# Mutating a nanobody against a nucleotidyl transferase domain

The target is a polymerase nucleotidyl transferase domain-containing protein from an Actinomycetes bacterium, possibly just one domain of it.

Target sequence: MDAAIVVGLQKAKAAFPGADLIVFGSQARGSLRPGSDLDVCALFPTLTKDAFELAYDVSTEIHRHLDLALDVVVCDRQQFNARSQETWTLEYQIRAEGVIV

Starting nanobody (VHH): EVQLVESGGGLVQPGGSLRLSCAASGRTSGVAREGWYRQAPGKGRELVAGIYVGTGSTGYADSVKGRFTISRDNAKNTLYLQMNSLRPEDTAVYYCAFFSASYYGYRVRLKSYWGQGTLVTVSS

Co-folded model of the target and the binder:
């Protein structure tokens, strides 16, 4: 994964104490291309506000540091951990292939 | 799938006005929020104004409140930004963005779509 993407995501992560940012999809698999969407899961200990608003805040903060098209997924840790045990879920895919920033 | 084309940028003197347009085409179902962002040289993109598609509720950055107005034409699927009382610090590339949301219980997935940008220069 591109070092500039890692640095940009680390800077964005600082705005969200206690959250993890996890890159998944083609970027996590090393399929880097100019102009590719960046798939990011923002994993919060708990959702302190509406999940849509959190996803929007995360997207906005990442765009302060990276000029890439984004696909942002927001979930809480408890739901993520529970769902990631089932092989057909997105959470399972993120746990299996994701790169923690 | 969603294509956004901005227009209306240009060179204007301080105190002048410009109106930006963002024409959207393609599949716009599921778009929940639209907005204008700007990026000055050497800085990150910042939110300028946003509008919720369902309610029409709007919000503005403090730096533009009272001077800029976001609006949308539902029939033309076009987003506007009316910029009045322009200042040199408003100089930036302006981007429109559309945000499509998918829900699964408490999980939300937000996909963003962006235009190419239109340059606004405020200089005497």
């Amino acid at each position: 994964m591109d070092a500039a993407i890692v640095v940009g995501l680390q800077k964005a992560k600082a705005a969200f104490p206690g959250a993890d940012l996890i890159v998944f999809g083609s970027q996590a698999r090393g399929s880097l291309r100019p102009g590719s969407d960046l798939d990011v899961c923002a994993l919060f200990p708990t959702l302190t506000k509406d999940a849509f608003e959190l996803a929007y805040d995360v997207s906005t903060e990442i765009h302060r540091h990276l000029d890439l098209a984004l696909d942002v997924v927001v979930c809480d840790r408890q739901q993520f951990n529970a769902r990631s045990q089932e092989t057909w879920t997105l959470e399972y895919q993120i746990r299996a292939e994701g790169v923690i920033v | 799938e969603v294509q956004l084309v901005e227009s209306g940028g240009g060179l204007v003197q301080p105190g002048g006005s410009l109106r930006l347009s963002c024409a959207a085409s393609g599949r716009t179902s599921g778009v929940a929020r639209e907005g204008w962002y700007r990026q000055a040289p050497g800085k990150g993109r910042e939110l300028v104004a946003g509008i919720y598609v369902g309610t029409g509720s709007t919000g503005y950055a403090d730096s533009v409140k009272g001077r800029f107005t976001i609006s949308r034409d539902n029939a033309k699927n076009t987003l506007y930004l009316q910029m009045n009382s322009l200042r040199p610090e408003d100089t930036a590339v302006y981007y429109c963005a559309f945000f499509s949301a998918s829900y699964y219980g408490y999980r939300v997935r937000l996909k963003s779509y962006w235009g190419q940008g239109t340059l606004v220069t405020v200089s005497s």

The site includes a target helix bearing Phe52, Ala55 and Tyr56, strand residues Leu70 to Cys75, and a patch around Gln79, Arg83, Leu90 and Glu91. The binder's CDR3 pairs with the strand backbone, while CDR1, CDR2 and the framework meet the helix. Both chains are numbered sequentially, without an antibody numbering scheme.

Every structure and binding verdict here comes from computation, not measurement. Each design mutates the current lead, initially the starting nanobody, and is compared with it. Mutations are always in the binder.

## Design 1

Is predicted binding tighter, looser or the same with p.Phe99Met/p.Tyr104Leu/p.Tyr106Trp?

Prediction: Looser. Of these CDR3 residues, Met99 still touches target Tyr56, and Trp106 covers more of the patch around target Gln79. However, Leu104 loses target Arg83, and binder Ser112 loses its hydrogen bonds to target Leu70. No single mutation can be blamed.

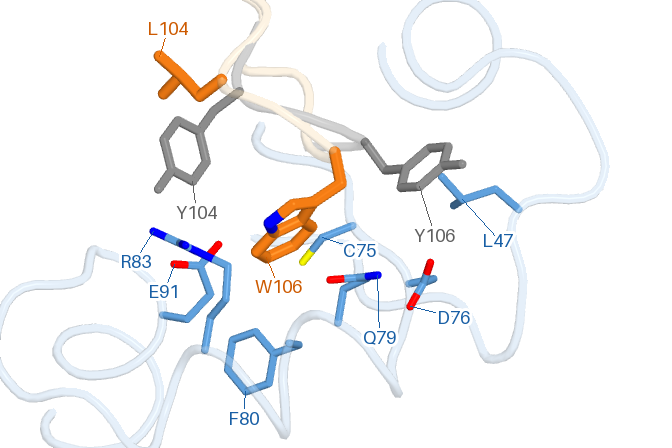
Mutations p.Tyr106Trp and p.Tyr104Leu near target Gln79, Arg83 and Glu91, with old side chains gray, new ones orange and target residues blue. Here and below, any dashes link polar atoms that lie close in one sampled model; the description keeps to bonds found in a majority of the models.

## Design 2

Claim: p.Tyr104Leu/p.Tyr106Leu/p.Val108Tyr improves predicted binding. Agree or disagree?

Prediction: Disagree; it binds far worse. Tyr108 keeps its backbone bond to target Val74 and reaches target Phe52, while Leu106 touches target Gln79 and Arg83. Leu104 has no steady contact, and binder Arg109 loses its salt bridge to target Asp39. A bulky ring at 108 may disturb the loop, but is not tested alone.

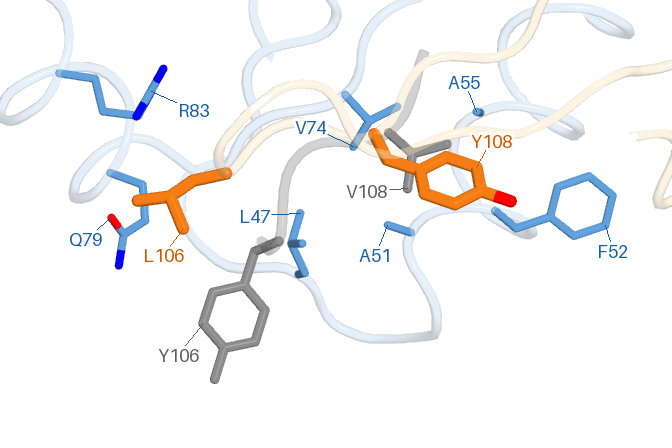
Mutations p.Val108Tyr and p.Tyr106Leu with target Ala51, Phe52, Val74, Gln79 and Arg83.

## Design 3

Is p.Tyr104Arg neutral for predicted binding?

Prediction: Yes, about neutral. A ring resting on target Arg83 gives way to a positive charge near that same arginine. The tolerance suggests that this contact contributes little.

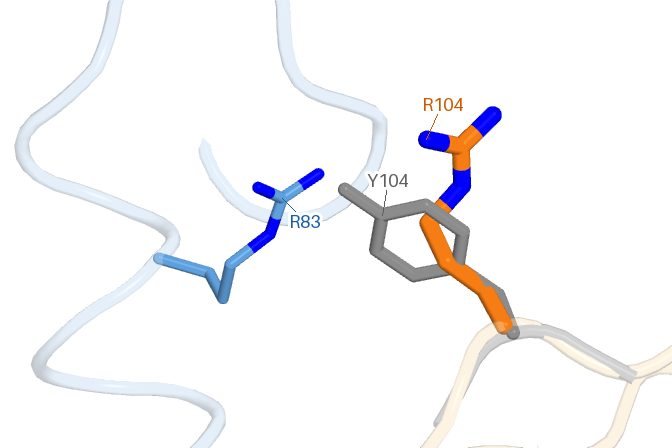
Mutation p.Tyr104Arg beside target Arg83.

## Design 4

Does the p.Arg107Leu variant gain or lose predicted affinity?

Prediction: Neither; it is about unchanged. Leucine preserves this CDR3 position's packing against target Val73, Leu90 and Glu91. The salt bridge to Glu91 goes, but so does the like charge near target Arg83, and the two effects may cancel.

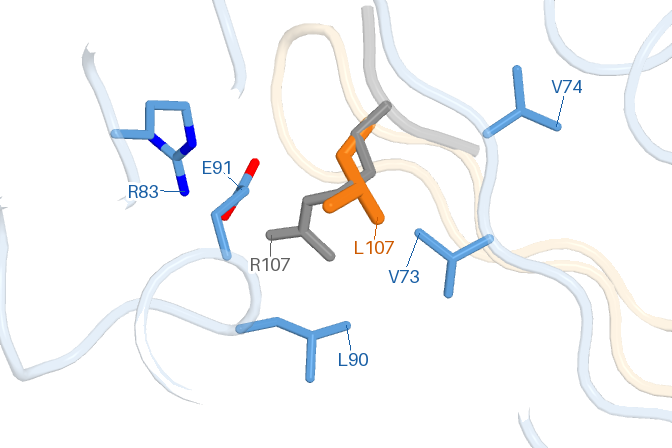
Mutation p.Arg107Leu among target Val73, Arg83, Leu90 and Glu91.

## Design 5

In the model, does p.Tyr52Phe/p.Tyr104Val/p.Leu110Val tighten or loosen the complex?

Prediction: It loosens it greatly. Without its hydroxyl, binder residue 52 in CDR2 no longer hydrogen-bonds to target Glu53. Both it and the shorter Val110 lose target Phe52, and Val104 loses target Arg83. A poorer grip on the helix is plausible, though each mutation's share is unknown.

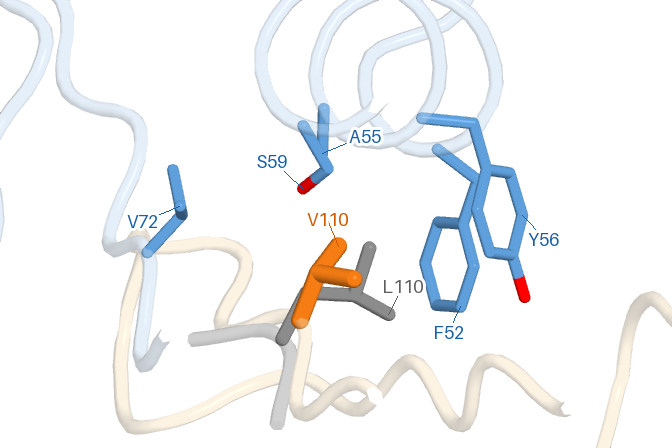
Mutation p.Leu110Val facing target Phe52, Ala55, Tyr56 and Val72.

## Design 6

What happens to predicted affinity with p.Ala32Glu?

Prediction: It rises, and this becomes the current lead. Both alanine and glutamate at this CDR1 position lie against target Phe52. No new salt bridge appears, so the contacts leave the gain unexplained.

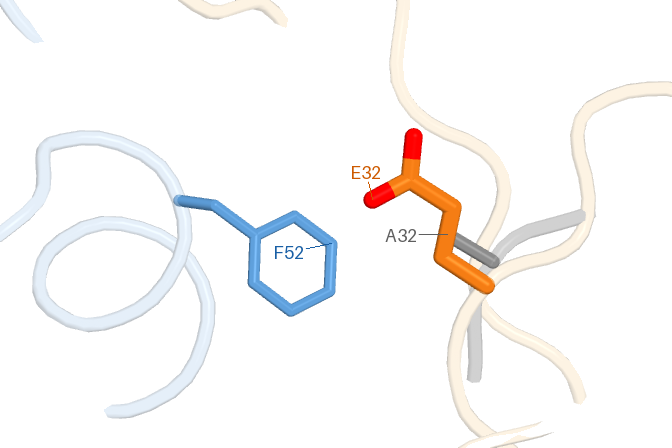
Mutation p.Ala32Glu beside target Phe52.

## Design 7

What is the model's verdict on p.Glu32Ile/p.Tyr104Trp/p.Tyr106Leu: tighter, looser or the same?

Prediction: Looser. Ile32 stays on target Phe52, and Trp104 reaches target Val73, Leu90 and Glu91. Leu106 only grazes the surface, whereas the lead's tyrosine meets target Cys75, Gln79 and Arg83 and hydrogen-bonds to Glu91. Losing either that ring or Glu32 could contribute.

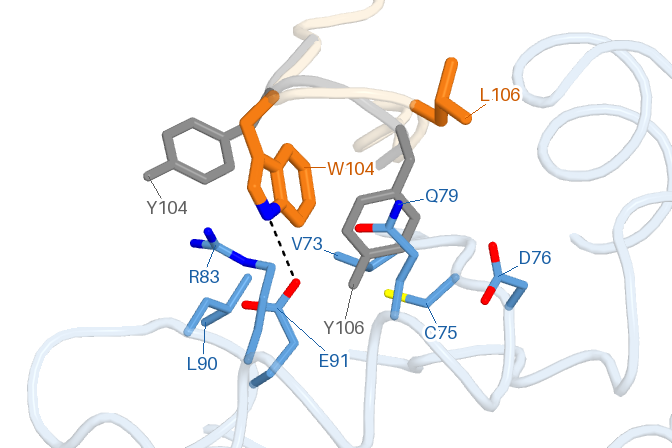
Mutations p.Tyr106Leu and p.Tyr104Trp near target Val73, Gln79, Arg83, Leu90 and Glu91.

## Design 8

Claim: the p.Tyr103Arg variant is predicted to outbind the current lead. Agree or disagree?

Prediction: Disagree; it is about equal. Either side chain at this CDR3 position merely brushes target Phe52, so there is probably little to gain or lose.

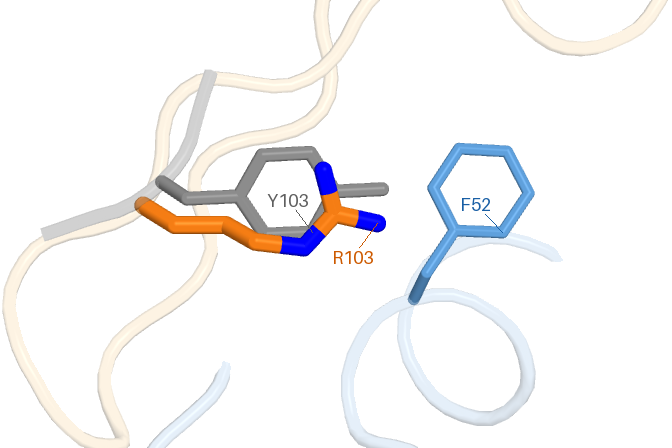
Mutation p.Tyr103Arg near target Phe52.

## Design 9

As far as predicted binding goes, is p.Arg107Pro neutral?

Prediction: No, it is detrimental. Proline retains target Val73, Cys75 and Glu91 but loses Leu90 and the salt bridge. Since leucine does without that bridge in design 4, proline's short reach or constrained backbone is the likelier cause.

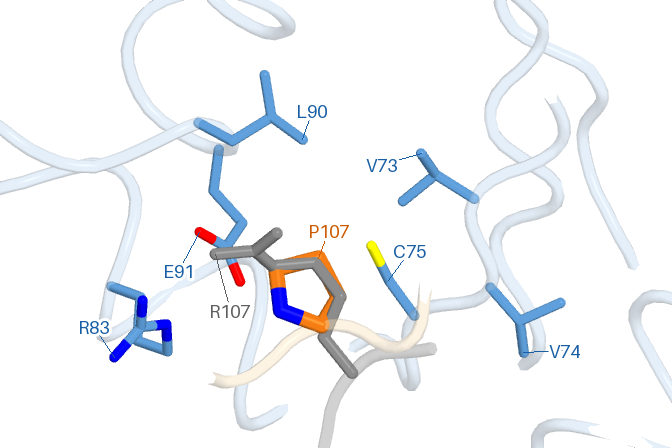
Mutation p.Arg107Pro with target Val73, Cys75, Leu90 and Glu91.

## Design 10

Does p.Ser112Ile gain or lose affinity in the model?

Prediction: Neither, to any clear extent. Serine, late in CDR3, hydrogen-bonds to the backbone of target Leu70, whereas isoleucine packs against that residue. Nonpolar contact seems able to stand in for the bonds.

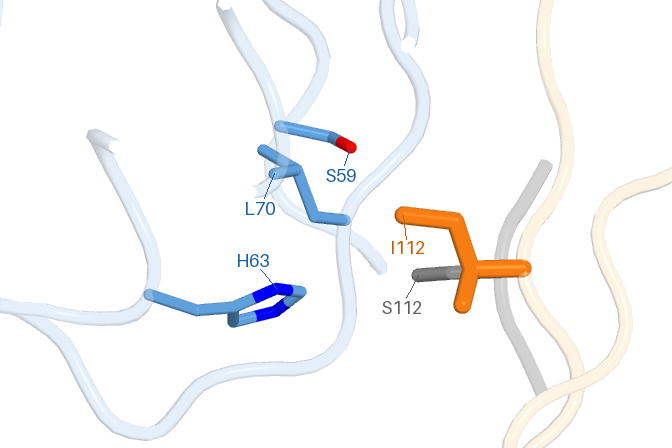
Mutation p.Ser112Ile near target Ser59, His63 and Leu70.

## Design 11

Does p.Phe99Leu tighten or loosen the modelled complex?

Prediction: It loosens it. Leucine still touches target Tyr56, but binder framework Tyr37 loses its hydrogen bond to that residue. The phenylalanine ring may help position the two tyrosines in this lead.

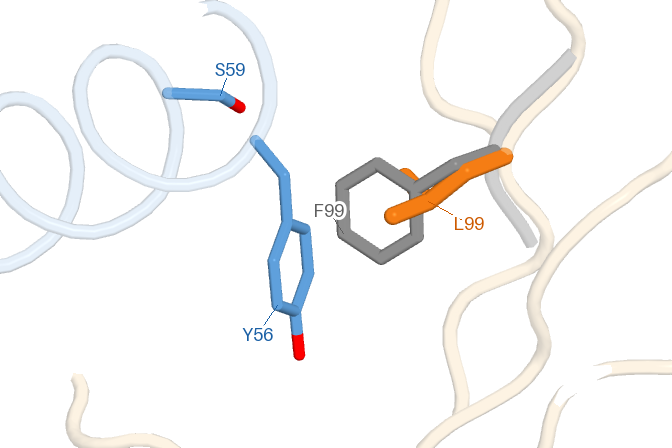
Mutation p.Phe99Leu beside target Tyr56 and Ser59.

## Design 12

How does predicted affinity respond to p.Arg33Lys?

Prediction: It rises, making this the current lead, with Glu32 retained. Lysine keeps CDR1 against target Phe52 and Tyr56 but drops arginine's hydrogen bond to Tyr56. The slimmer side chain may fit better, although the contacts do not establish why.

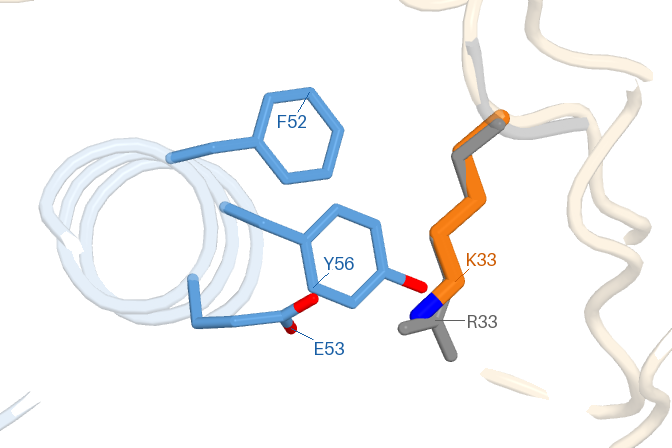
Mutation p.Arg33Lys with target Phe52, Glu53 and Tyr56.

## Design 13

Is predicted binding tighter, looser or the same with p.Glu32Ala/p.Phe99Leu/p.Arg107Tyr?

Prediction: Much looser. Ala32 and Leu99 keep their target partners, Phe52 and Tyr56, while Tyr107 gives up the salt bridge and adds target Val73. Alanine at 32 and leucine at 99 each fare worse in earlier single comparisons, so tyrosine need not be responsible.

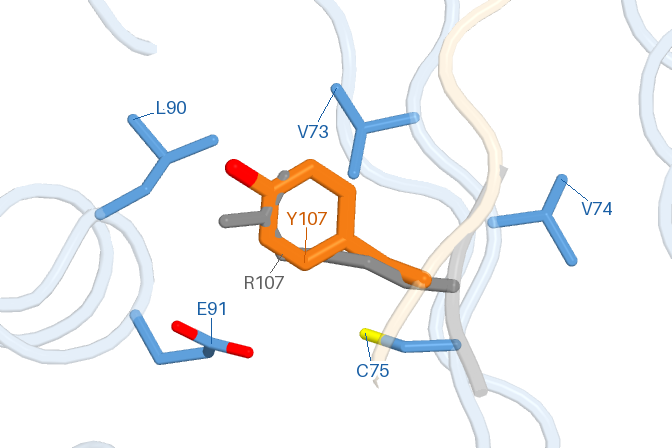
Mutation p.Arg107Tyr among target Val73, Cys75, Leu90 and Glu91.

## Design 14

Claim: p.Phe99Pro improves predicted binding. Agree or disagree?

Prediction: Disagree; it binds worse. Proline touches target Tyr56, but, as with leucine, binder Tyr37 loses its hydrogen bond there. Binder Ser112 also trades a bond to target Leu70 for one to target Ser59, suggesting a local shift.

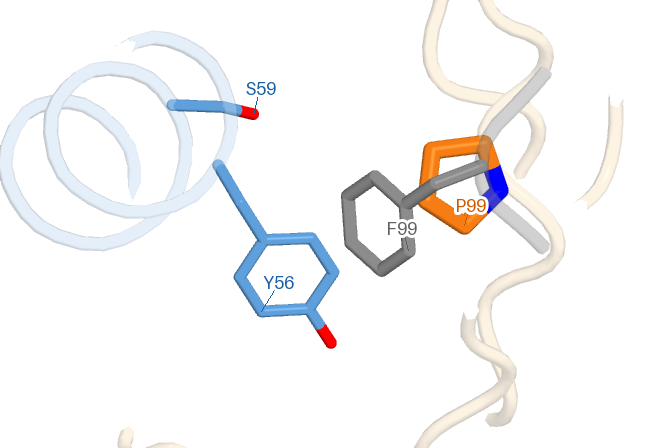
Mutation p.Phe99Pro beside target Tyr56 and Ser59.

## Design 15

Is p.Phe99Pro/p.Arg107Tyr/p.Ser112Met neutral for predicted binding?

Prediction: No, it is strongly beneficial, and all three mutations enter the current lead. Pro99 now meets both target Phe52 and Tyr56. Met112 leaves target Leu70 to pack against Tyr56 too. Tyr107 covers target Val73, Leu90 and Glu91 without placing a positive charge near Arg83.

Proline alone is unfavorable, so the surrounding residues matter. Methionine may fill space that phenylalanine vacates, but neither Met112 nor Tyr107 is tested alone.

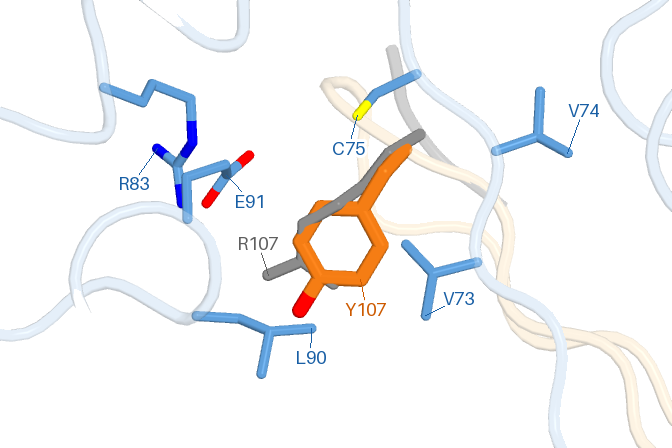
Mutation p.Arg107Tyr with target Val73, Arg83, Leu90 and Glu91.

## Design 16

Does the p.Leu110Asn variant gain or lose predicted affinity?

Prediction: It loses a great deal. Asparagine keeps the backbone bond to target Val72, still touches Ala55 and adds a hydrogen bond to target Ser59, but loses the rings of Phe52 and Tyr56. A polar amide appears a poor substitute for leucine in this hydrophobic spot.

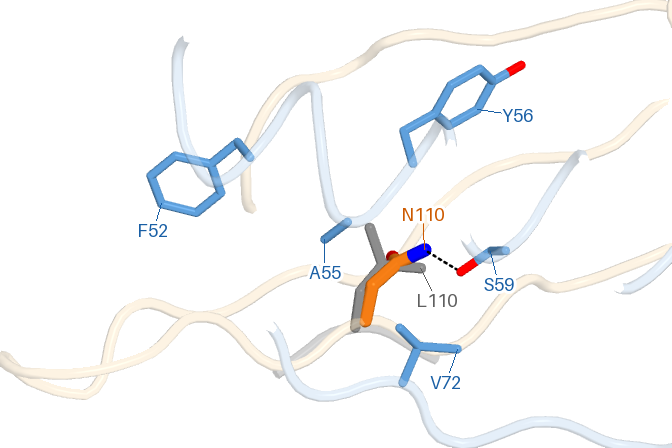
Mutation p.Leu110Asn among target Phe52, Ala55, Tyr56, Ser59 and Val72.

## Design 17

In the model, does p.Glu34Phe tighten or loosen the complex?

Prediction: Neither; it is about unchanged. This CDR1 glutamate only skims target Tyr56, and phenylalanine finds no lasting partner. Binder Lys33 gains a salt bridge to target Glu53 without evident benefit.

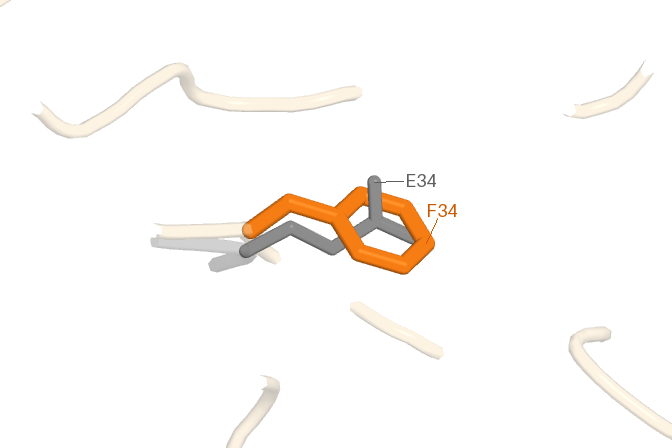
Mutation p.Glu34Phe, with no target residue near enough to draw.

## Design 18

What happens to predicted affinity when p.Tyr106Ile is introduced?

Prediction: It falls. Tyrosine spans target Gln79 and Arg83, while isoleucine reaches only Gln79. An aromatic face can pair favorably with arginine, which may explain the preference. Binder Tyr37 also loses its bond to target Tyr56.

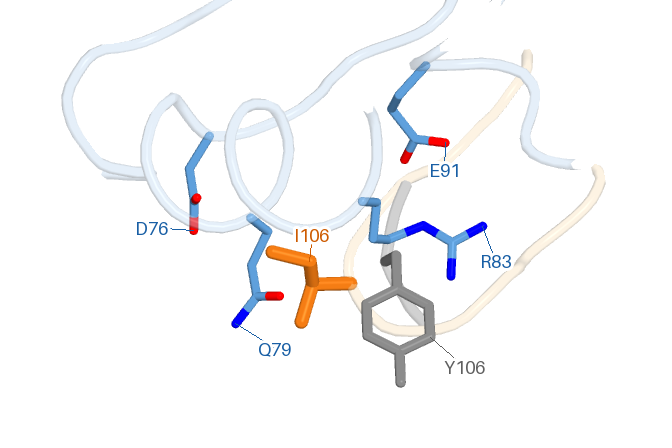
Mutation p.Tyr106Ile near target Gln79, Arg83 and Glu91.

## Design 19

What is the model's verdict on p.Pro99Asn: tighter, looser or the same?

Prediction: Looser. Asparagine keeps target Phe52 but loses Tyr56. A nonpolar ring probably suits this aromatic surface better, and proline may also help shape CDR3.

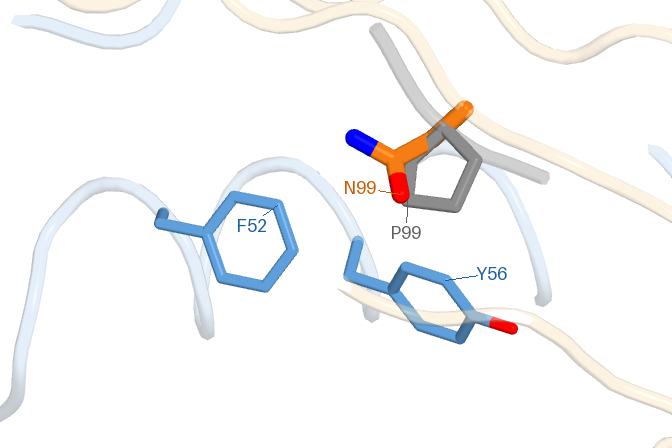
Mutation p.Pro99Asn beside target Phe52 and Tyr56.

## What this target wants

Design 15 is the best overall. It carries p.Ala32Glu/p.Arg33Lys/p.Phe99Pro/p.Arg107Tyr/p.Ser112Met and is predicted, with a confidently modelled interface, to bind far better than the start.

Final sequence: EVQLVESGGGLVQPGGSLRLSCAASGRTSGVEKEGWYRQAPGKGRELVAGIYVGTGSTGYADSVKGRFTISRDNAKNTLYLQMNSLRPEDTAVYYCAFPSASYYGYYVRLKMYWGQGTLVTVSS

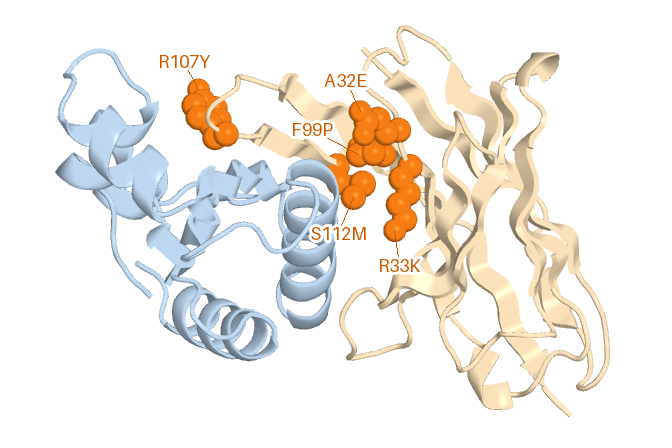
The final complex, with the target pale blue, the binder pale orange and side chains that differ from the start as orange spheres.

The predictions favor close, largely nonpolar packing around target Phe52 and Tyr56. Binder Leu110 is central, joined by Pro99 when accompanied by Tyr107 and Met112. At the edge of this patch, they prefer binder Glu32 to alanine and Lys33 to arginine.

Along the strand, the best model keeps backbone bonds from binder Val108 and Leu110 to target Val74 and Val72, and salt bridges from binder Arg109 to target Asp39 and Asp71. Further out, the predictions favor tyrosine at binder 106 and a side chain at 107 long enough to reach target Leu90, with no need for a charge. Binder positions 34, 103 and 104 each tolerate the one substitution tested alone.

The predictions discourage a polar or shorter residue at binder 110, proline at 107, aliphatic replacements at 106, and replacing the starting Phe99 in isolation. They also favor preserving the hydrogen bond from binder Tyr37 to target Tyr56, since every design that loses it fares worse.